The site posed a problem of mixed chemistry. On this PemK-like, MazF-like toxin, from a type II toxin-antitoxin system of Lachnospiraceae, lysines and arginines lay among a glutamate, a histidine and several hydrophobic side chains, spread over strands and loops. A binder had to accommodate both charged and nonpolar groups within one patch. Every structure and outcome described here came from prediction, and no affinity was measured.

Target sequence: MVSQGEIIKVEGIKNHLLVVSRDIINENEVCIVIPLSNNFSESVTHIKNSFSKDLLITEQLRYIDLNTRFYKKLGTLPLNEMQNIIDVIQGLFDIL

Starting binder, a 118-residue nanobody: EVQLVESGGGLVQPGGSLRLSCAASDYTGNIDTYGWYRQAPGKGREFVAAIDDDGETLYADSVKGRFTISRDNSKNTVYLQMNSLRAEDTAVYYCAAWEEGSYTPDYWGQGTQVTVSS

Residues were numbered sequentially along each chain, without an antibody numbering scheme. In the starting model, the binder's CDR2 residues D53 and D54 formed salt bridges with target K14, E56 hydrogen-bonded to target H16, and L58 rested against target K9, E11, F70 and K72. Framework residues Y37 and F47 met target E11, with F47 also reaching F70. In CDR3, W98 covered target G12, while Y103 contacted target I13, R62 and R69. Each round mutated the binder and was judged against the best design so far.

In round 1, D53Y in CDR2 was predicted to strongly disfavor binding. The aspartate had paired with target K14, and the variant could not be placed reliably on the target. A bulky, neutral ring probably made a poor substitute for a carboxylate beside this lysine.

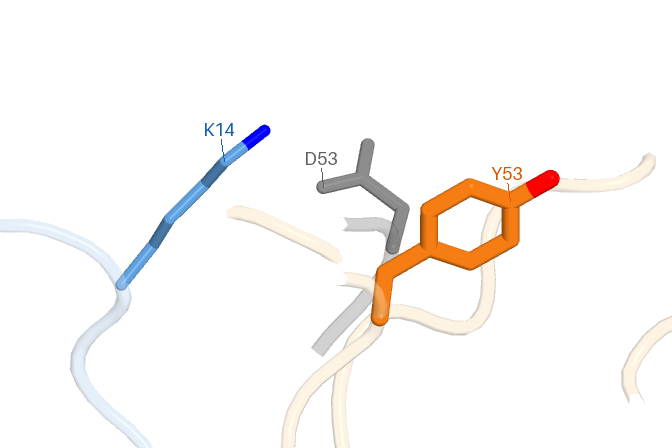
D53Y near target K14, with the old side chain in gray, the new one in orange and target residues in blue. Only one of the repeated predictions is pictured each time, with dashes for its possible hydrogen bonds; the text follows the consensus of the predictions, so the two can differ.

Computationally, the round 2 binder, carrying D54S and E56D in CDR2, bound far less favorably. No dependable binding geometry emerged. Serine removed a charge that had paired with target K14, and aspartate shortened the side chain that had reached target K9 and H16. Either change could have been responsible.

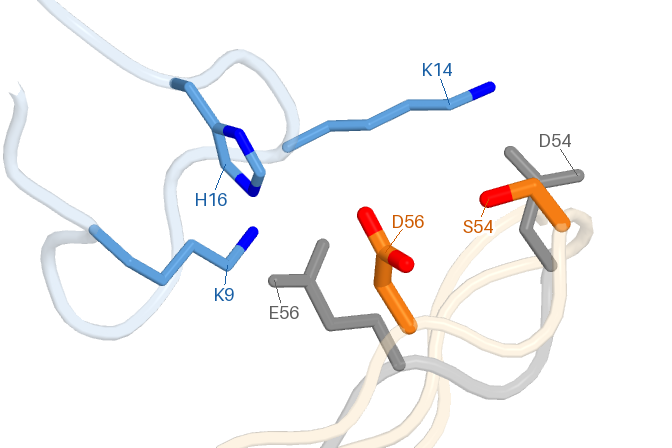
D54S and E56D with target K9, K14 and H16.

In round 3, T33S in CDR1 and D106S in CDR3 made the binder a better predicted partner, and both were kept. T33 had only grazed target G12, whereas S33 sat against it and hydrogen-bonded to its backbone, perhaps because losing the methyl group let the hydroxyl approach. Position 106 had no stable target contact in either form. Binder E56 gained a salt bridge with target K9, and Y103 gained contact with target L17 while losing its hydrogen bond to R62. The contributions of the two mutations were not separated.

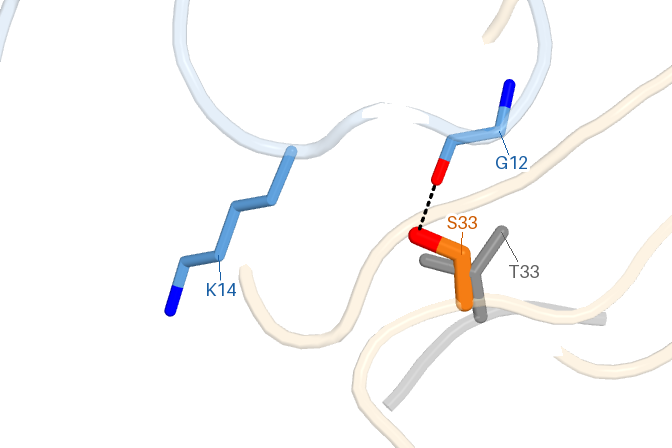
T33S with target G12 and K14.

With S33Q and E56D in round 4, predicted binding became much worse. Q33 still touched target G12 but lacked the backbone hydrogen bond. D56 kept the bond to target H16 but lost K9, consistent with its shorter reach. Binder Y103 shifted away from target L17, toward R62 and R69. The cost could not be assigned to either mutation alone.

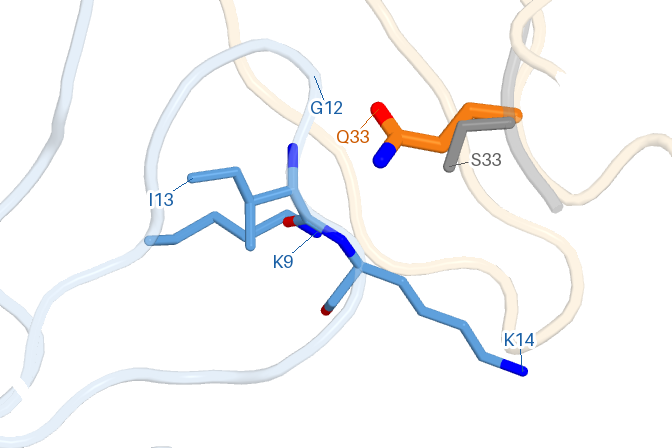
S33Q with target K9, G12, I13 and K14.

Modelled binding after E56L, in round 5, was sharply reduced. The glutamate had offered a salt bridge to target K9 and a hydrogen bond to H16. Leucine could form neither, and the complex became uncertain, suggesting that hydrocarbon contact could not replace polar pairing here.

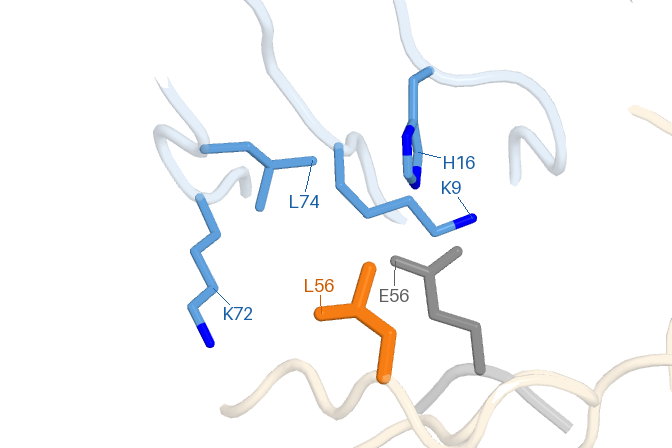
E56L with target K9, H16, K72 and L74.

The net result of D54F and Y59F, both in CDR2, was far poorer predicted binding in round 6. The variant had no well-defined placement. D54F replaced a salt-bridge partner of target K14 with a nonpolar ring, while Y59F removed a hydroxyl from a residue that only brushed target F70. The lost charge was a plausible cause, though it was not tested alone.

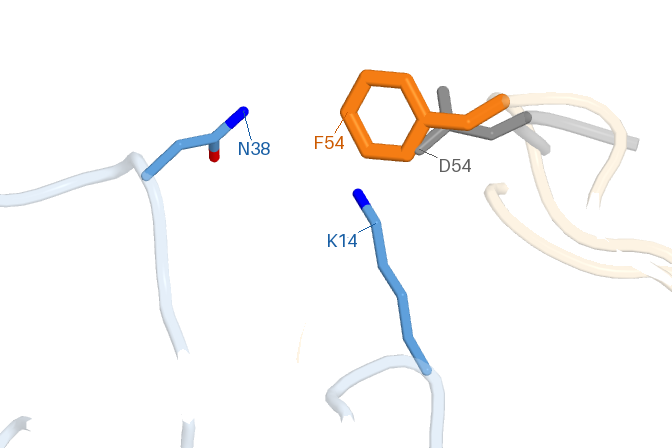
D54F with target K14 and N38.

In round 7, D32E in CDR1 and Y103P in CDR3 were predicted to disfavor binding. E32 kept the contact with target K14 and added a hydrogen bond to its backbone. P103 retained the backbone hydrogen bond to target R69 but gave up the tyrosine's contacts with I13, L17 and R62. Binder S33 also lost its bond to target G12, and Y37 loosened against target E11. These losses apparently outweighed the gain.

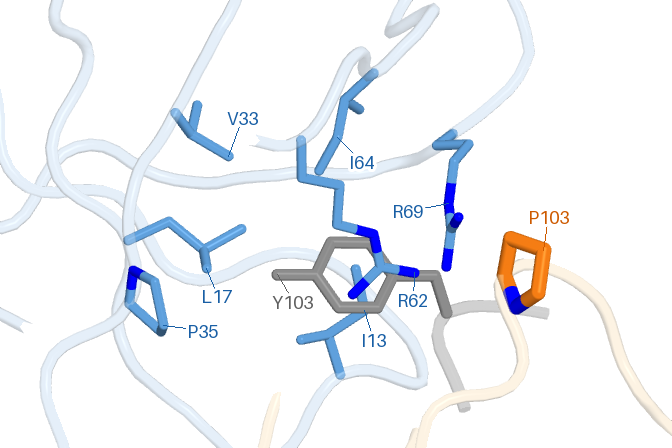
Y103P with target I13, L17, R62, R69 and neighboring residues.

In round 8, the binder with D53I and Y103F was computed to bind far less well. Its position on the target was unresolved. Isoleucine could not maintain the salt bridge to target K14, while phenylalanine preserved the ring that had lain against target I13, L17 and R62. Round 1 cast suspicion on D53I, but the missing tyrosine hydroxyl may also have mattered.

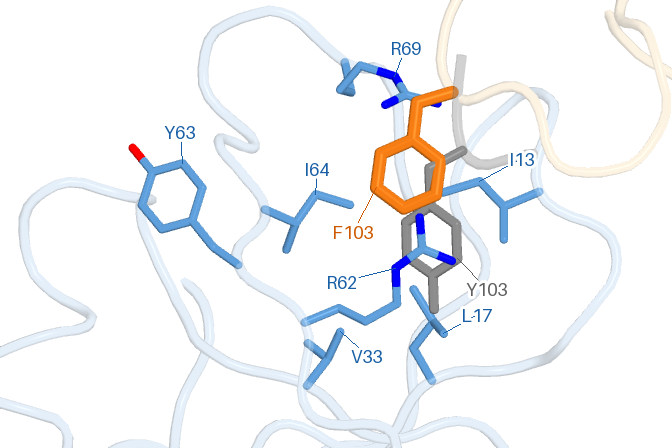
Y103F with target I13, L17, R62, R69 and neighboring residues.

In round 9, Y34M in CDR1 and Y59F in CDR2 made predicted binding much better, and both were carried forward. Neither residue at position 34 engaged the target consistently, and F59 skimmed target F70 just as the tyrosine had. Elsewhere, binder D52 lost a salt bridge with target K9. The contacts did not explain the gain, and neither mutation could be credited alone. Its compatibility with Y59F did, however, strengthen the case against D54F in round 6.

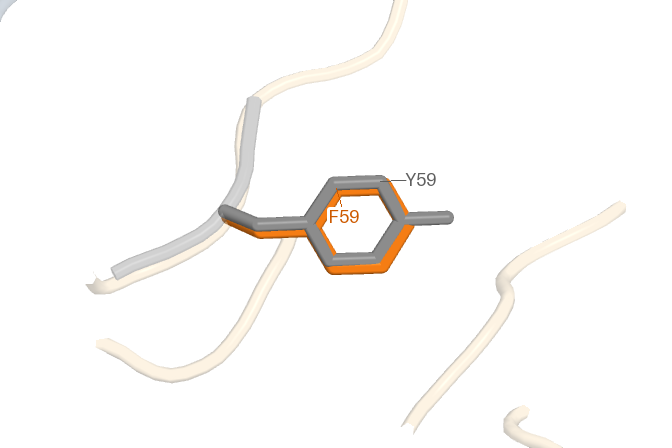
Y59F, with no target residue close enough to be drawn.

When it came to L58M in round 10, predicted binding stayed about where it was. Methionine preserved the leucine's contacts with target K9, V10, E11, F70 and K72 and extended to Y71, while binder E56 lost its salt bridge with target K9. The wider contact brought no evident benefit, and leucine was retained.

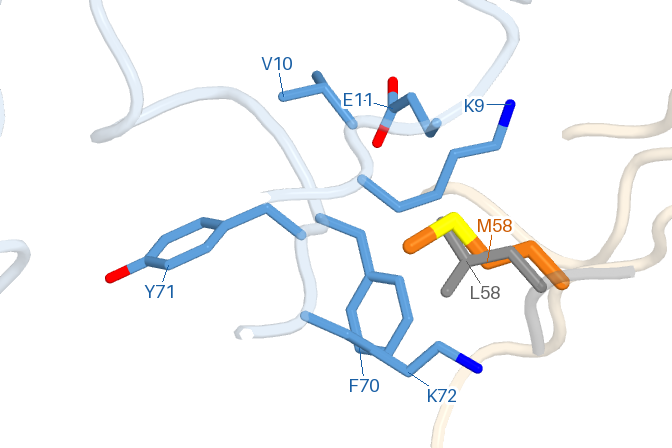
L58M with target K9, V10, E11, F70, Y71 and K72.

After E56R and L58K in round 11, expected binding was greatly reduced. The binder adopted a different orientation. R56 left target K9 and H16 to pair with E11 and touch F70, while K58 lay along target residues 67 to 70 and hydrogen-bonded to the backbone of L66 and R69. Positive charges were probably unwelcome beside target K9 and K72, and the new contacts did not compensate.

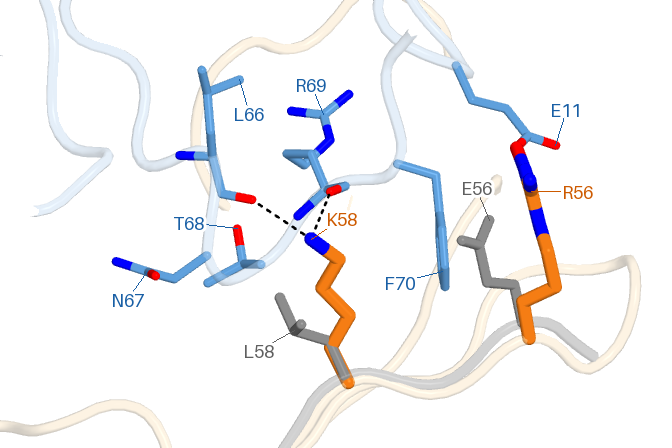
E56R and L58K with target E11 and L66 to F70, the old binder being laid onto the new pose.

S33G and L58F, in round 12, amounted to far poorer predicted binding. No trustworthy complex was obtained. Glycine removed the hydroxyl beside target G12, and phenylalanine put a rigid ring where leucine had fitted among target K9, F70 and their neighbors. A lost hydrogen bond, crowding or both may have contributed.

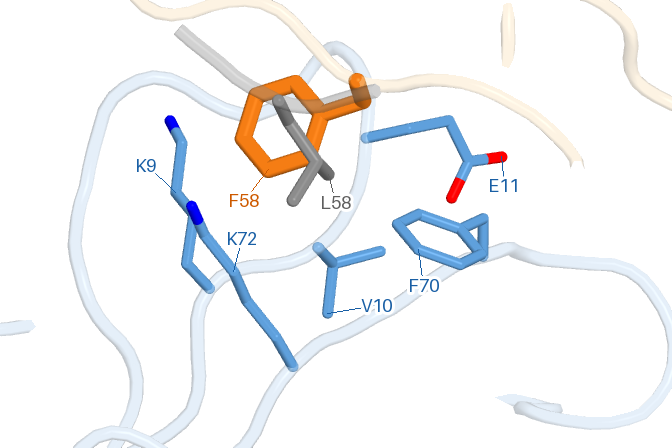
L58F with target K9, V10, E11, F70 and K72.

In round 13, S33Y was predicted to weigh heavily against binding. Tyrosine touched target G12 and reached K9, but the hydrogen bond to the G12 backbone disappeared, as did the contact between binder Y103 and target L17. This single mutation suggested that a small, well-placed hydroxyl was worth more here than added surface.

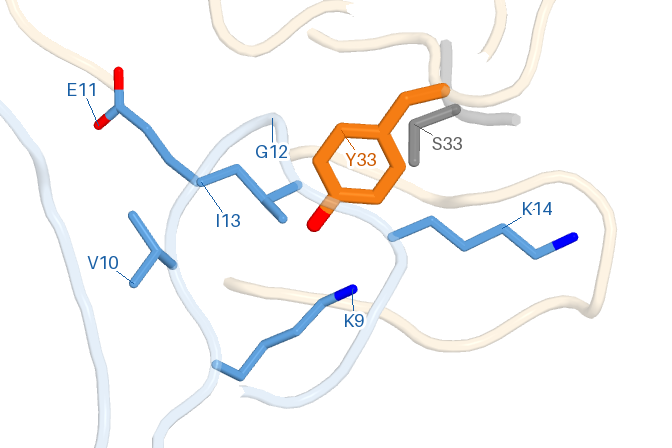
S33Y with the target segment from K9 to K14.

By computation, the round 14 binder bearing S33D and E56L bound far less favorably. It could not be positioned with confidence. Aspartate lacked the serine's donor for the target G12 backbone, and leucine again removed the polar links to target K9 and H16. Because E56L had been damaging alone, little could be concluded about S33D.

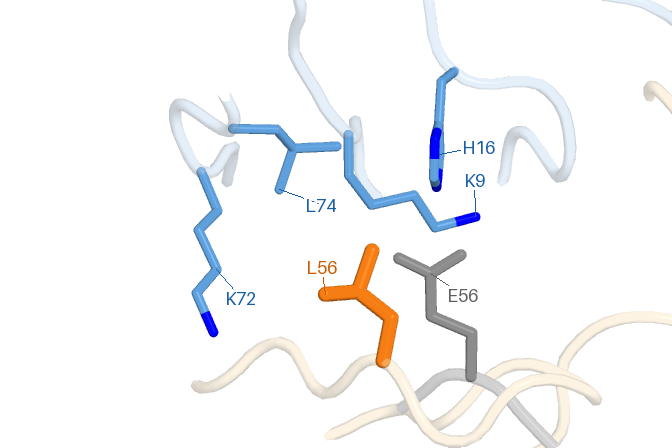
E56L with target K9, H16, K72 and L74.

In round 15, L58T made the binder engage the target better in the prediction, and it was kept. Threonine stayed against target K9 and F70 but gave up V10, E11 and K72. Binder D52 lost contact with target K14, and E56 lost target K9, salt bridge included. A smaller, more polar residue may have suited these charged surroundings, although the contacts alone did not account for the improvement.

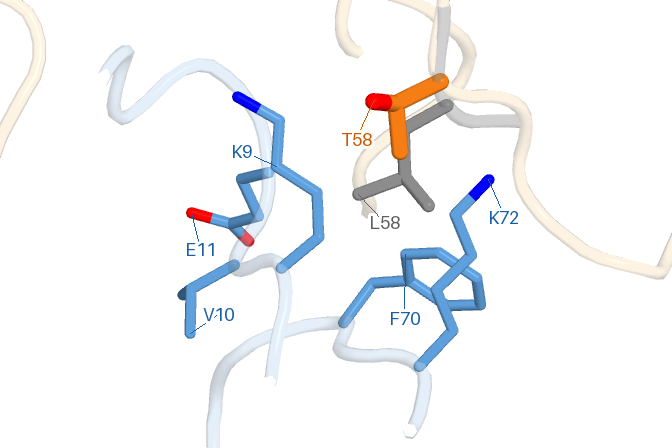
L58T with target K9, V10, E11, F70 and K72.

With D53Y applied to this updated design in round 16, predicted binding became much worse. As in round 1, replacing the salt-bridge partner of target K14 left the complex ill-defined. The intervening mutations had apparently not relieved the dependence on this aspartate.

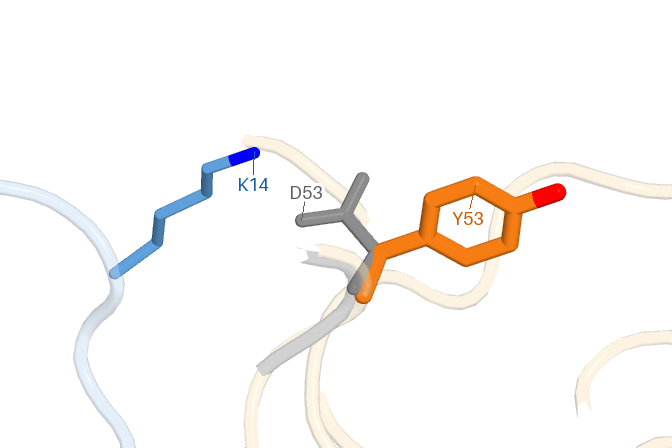
D53Y near target K14, with the variant laid onto the earlier design's pose.

Computed binding after F59W and the CDR3 mutation S102D, in round 17, was markedly reduced. Old and new side chains alike made only glancing contact, with target F70 from position 59 and target I13 from position 102. Binder E56 regained contact with target K9. These small differences left the decline unexplained.

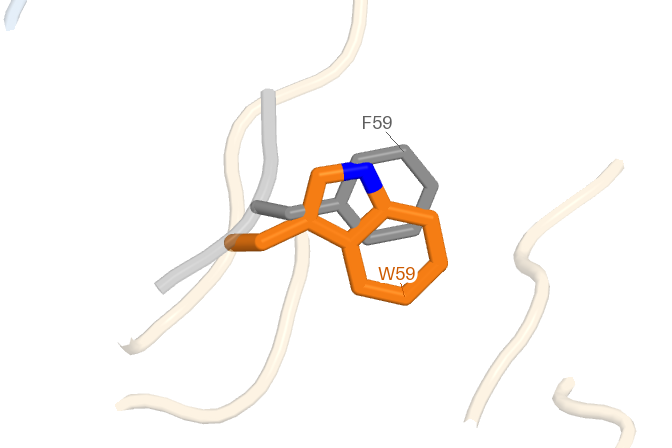
F59W, with no target residue near enough to be shown.

The upshot of S33N and D53R in round 18 was far poorer predicted binding. No convincing arrangement of the complex was found. Asparagine enlarged the side chain beside target G12, and arginine put a positive charge where aspartate had paired with target K14. Repulsion was a likely contributor, though the mutations were not separated.

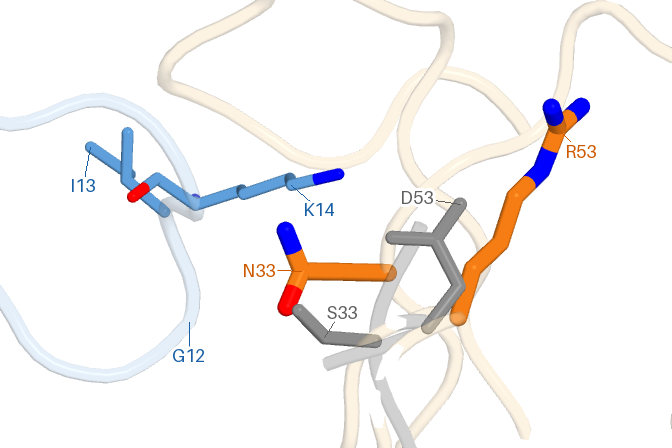
S33N and D53R with target G12, I13 and K14.

In round 19, D53E and T58V were predicted to strongly disfavor binding. Although both were conservative, the binder's placement became uncertain. Glutamate kept the charge that had paired with target K14 but lengthened the side chain, and valine exchanged a hydroxyl for a methyl near target K9 and F70. Either salt-bridge geometry or polarity at position 58 may have been decisive.

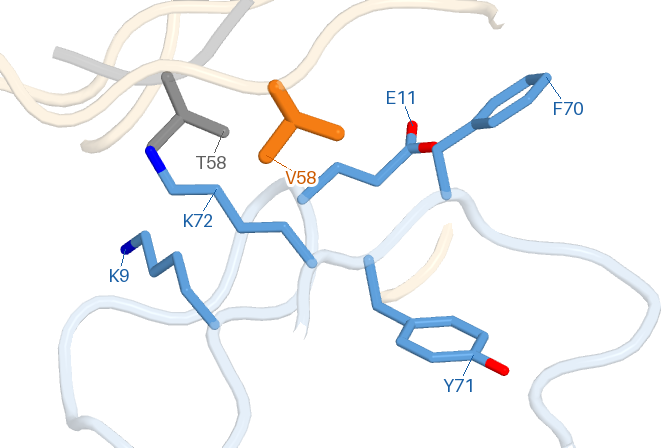
T58V with target K9, E11, F70, Y71 and K72.

The best design overall was that of round 15, carrying T33S, Y34M, L58T, Y59F and D106S. Its interface was modelled with confidence, and it was predicted to bind far better than the starting nanobody.

Final sequence: EVQLVESGGGLVQPGGSLRLSCAASDYTGNIDSMGWYRQAPGKGREFVAAIDDDGETTFADSVKGRFTISRDNSKNTVYLQMNSLRAEDTAVYYCAAWEEGSYTPSYWGQGTQVTVSS

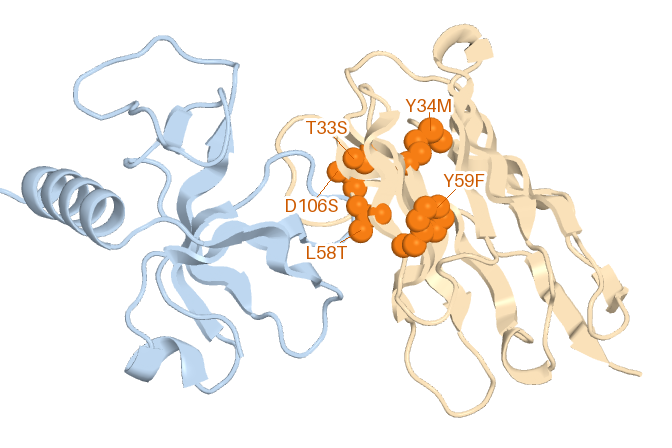
The whole final complex, with the target in pale blue, the binder in pale orange and side chains that differ from the start as orange spheres.

Taken together, the predictions favored acidic CDR2 side chains facing the target's basic groups: D53 and D54 at target K14, and E56 at target H16. They favored a small hydroxyl at binder position 33 for the target G12 backbone, and threonine over leucine or methionine at position 58, against target K9 and F70. The ring of binder Y103 covered target I13, L17 and R62 while its backbone bonded to R69. Binder Y37, F47 and W98 completed the interface at target E11, F70 and G12, but were never varied. M34 with F59 was favored for reasons the contacts did not reveal. The clearest substitutions to avoid were tyrosine at 33 or 53 and leucine at 56. Paired mutations also argued, less directly, against positive charge in CDR2, loss of the acid at 54 and loss of the ring at 103.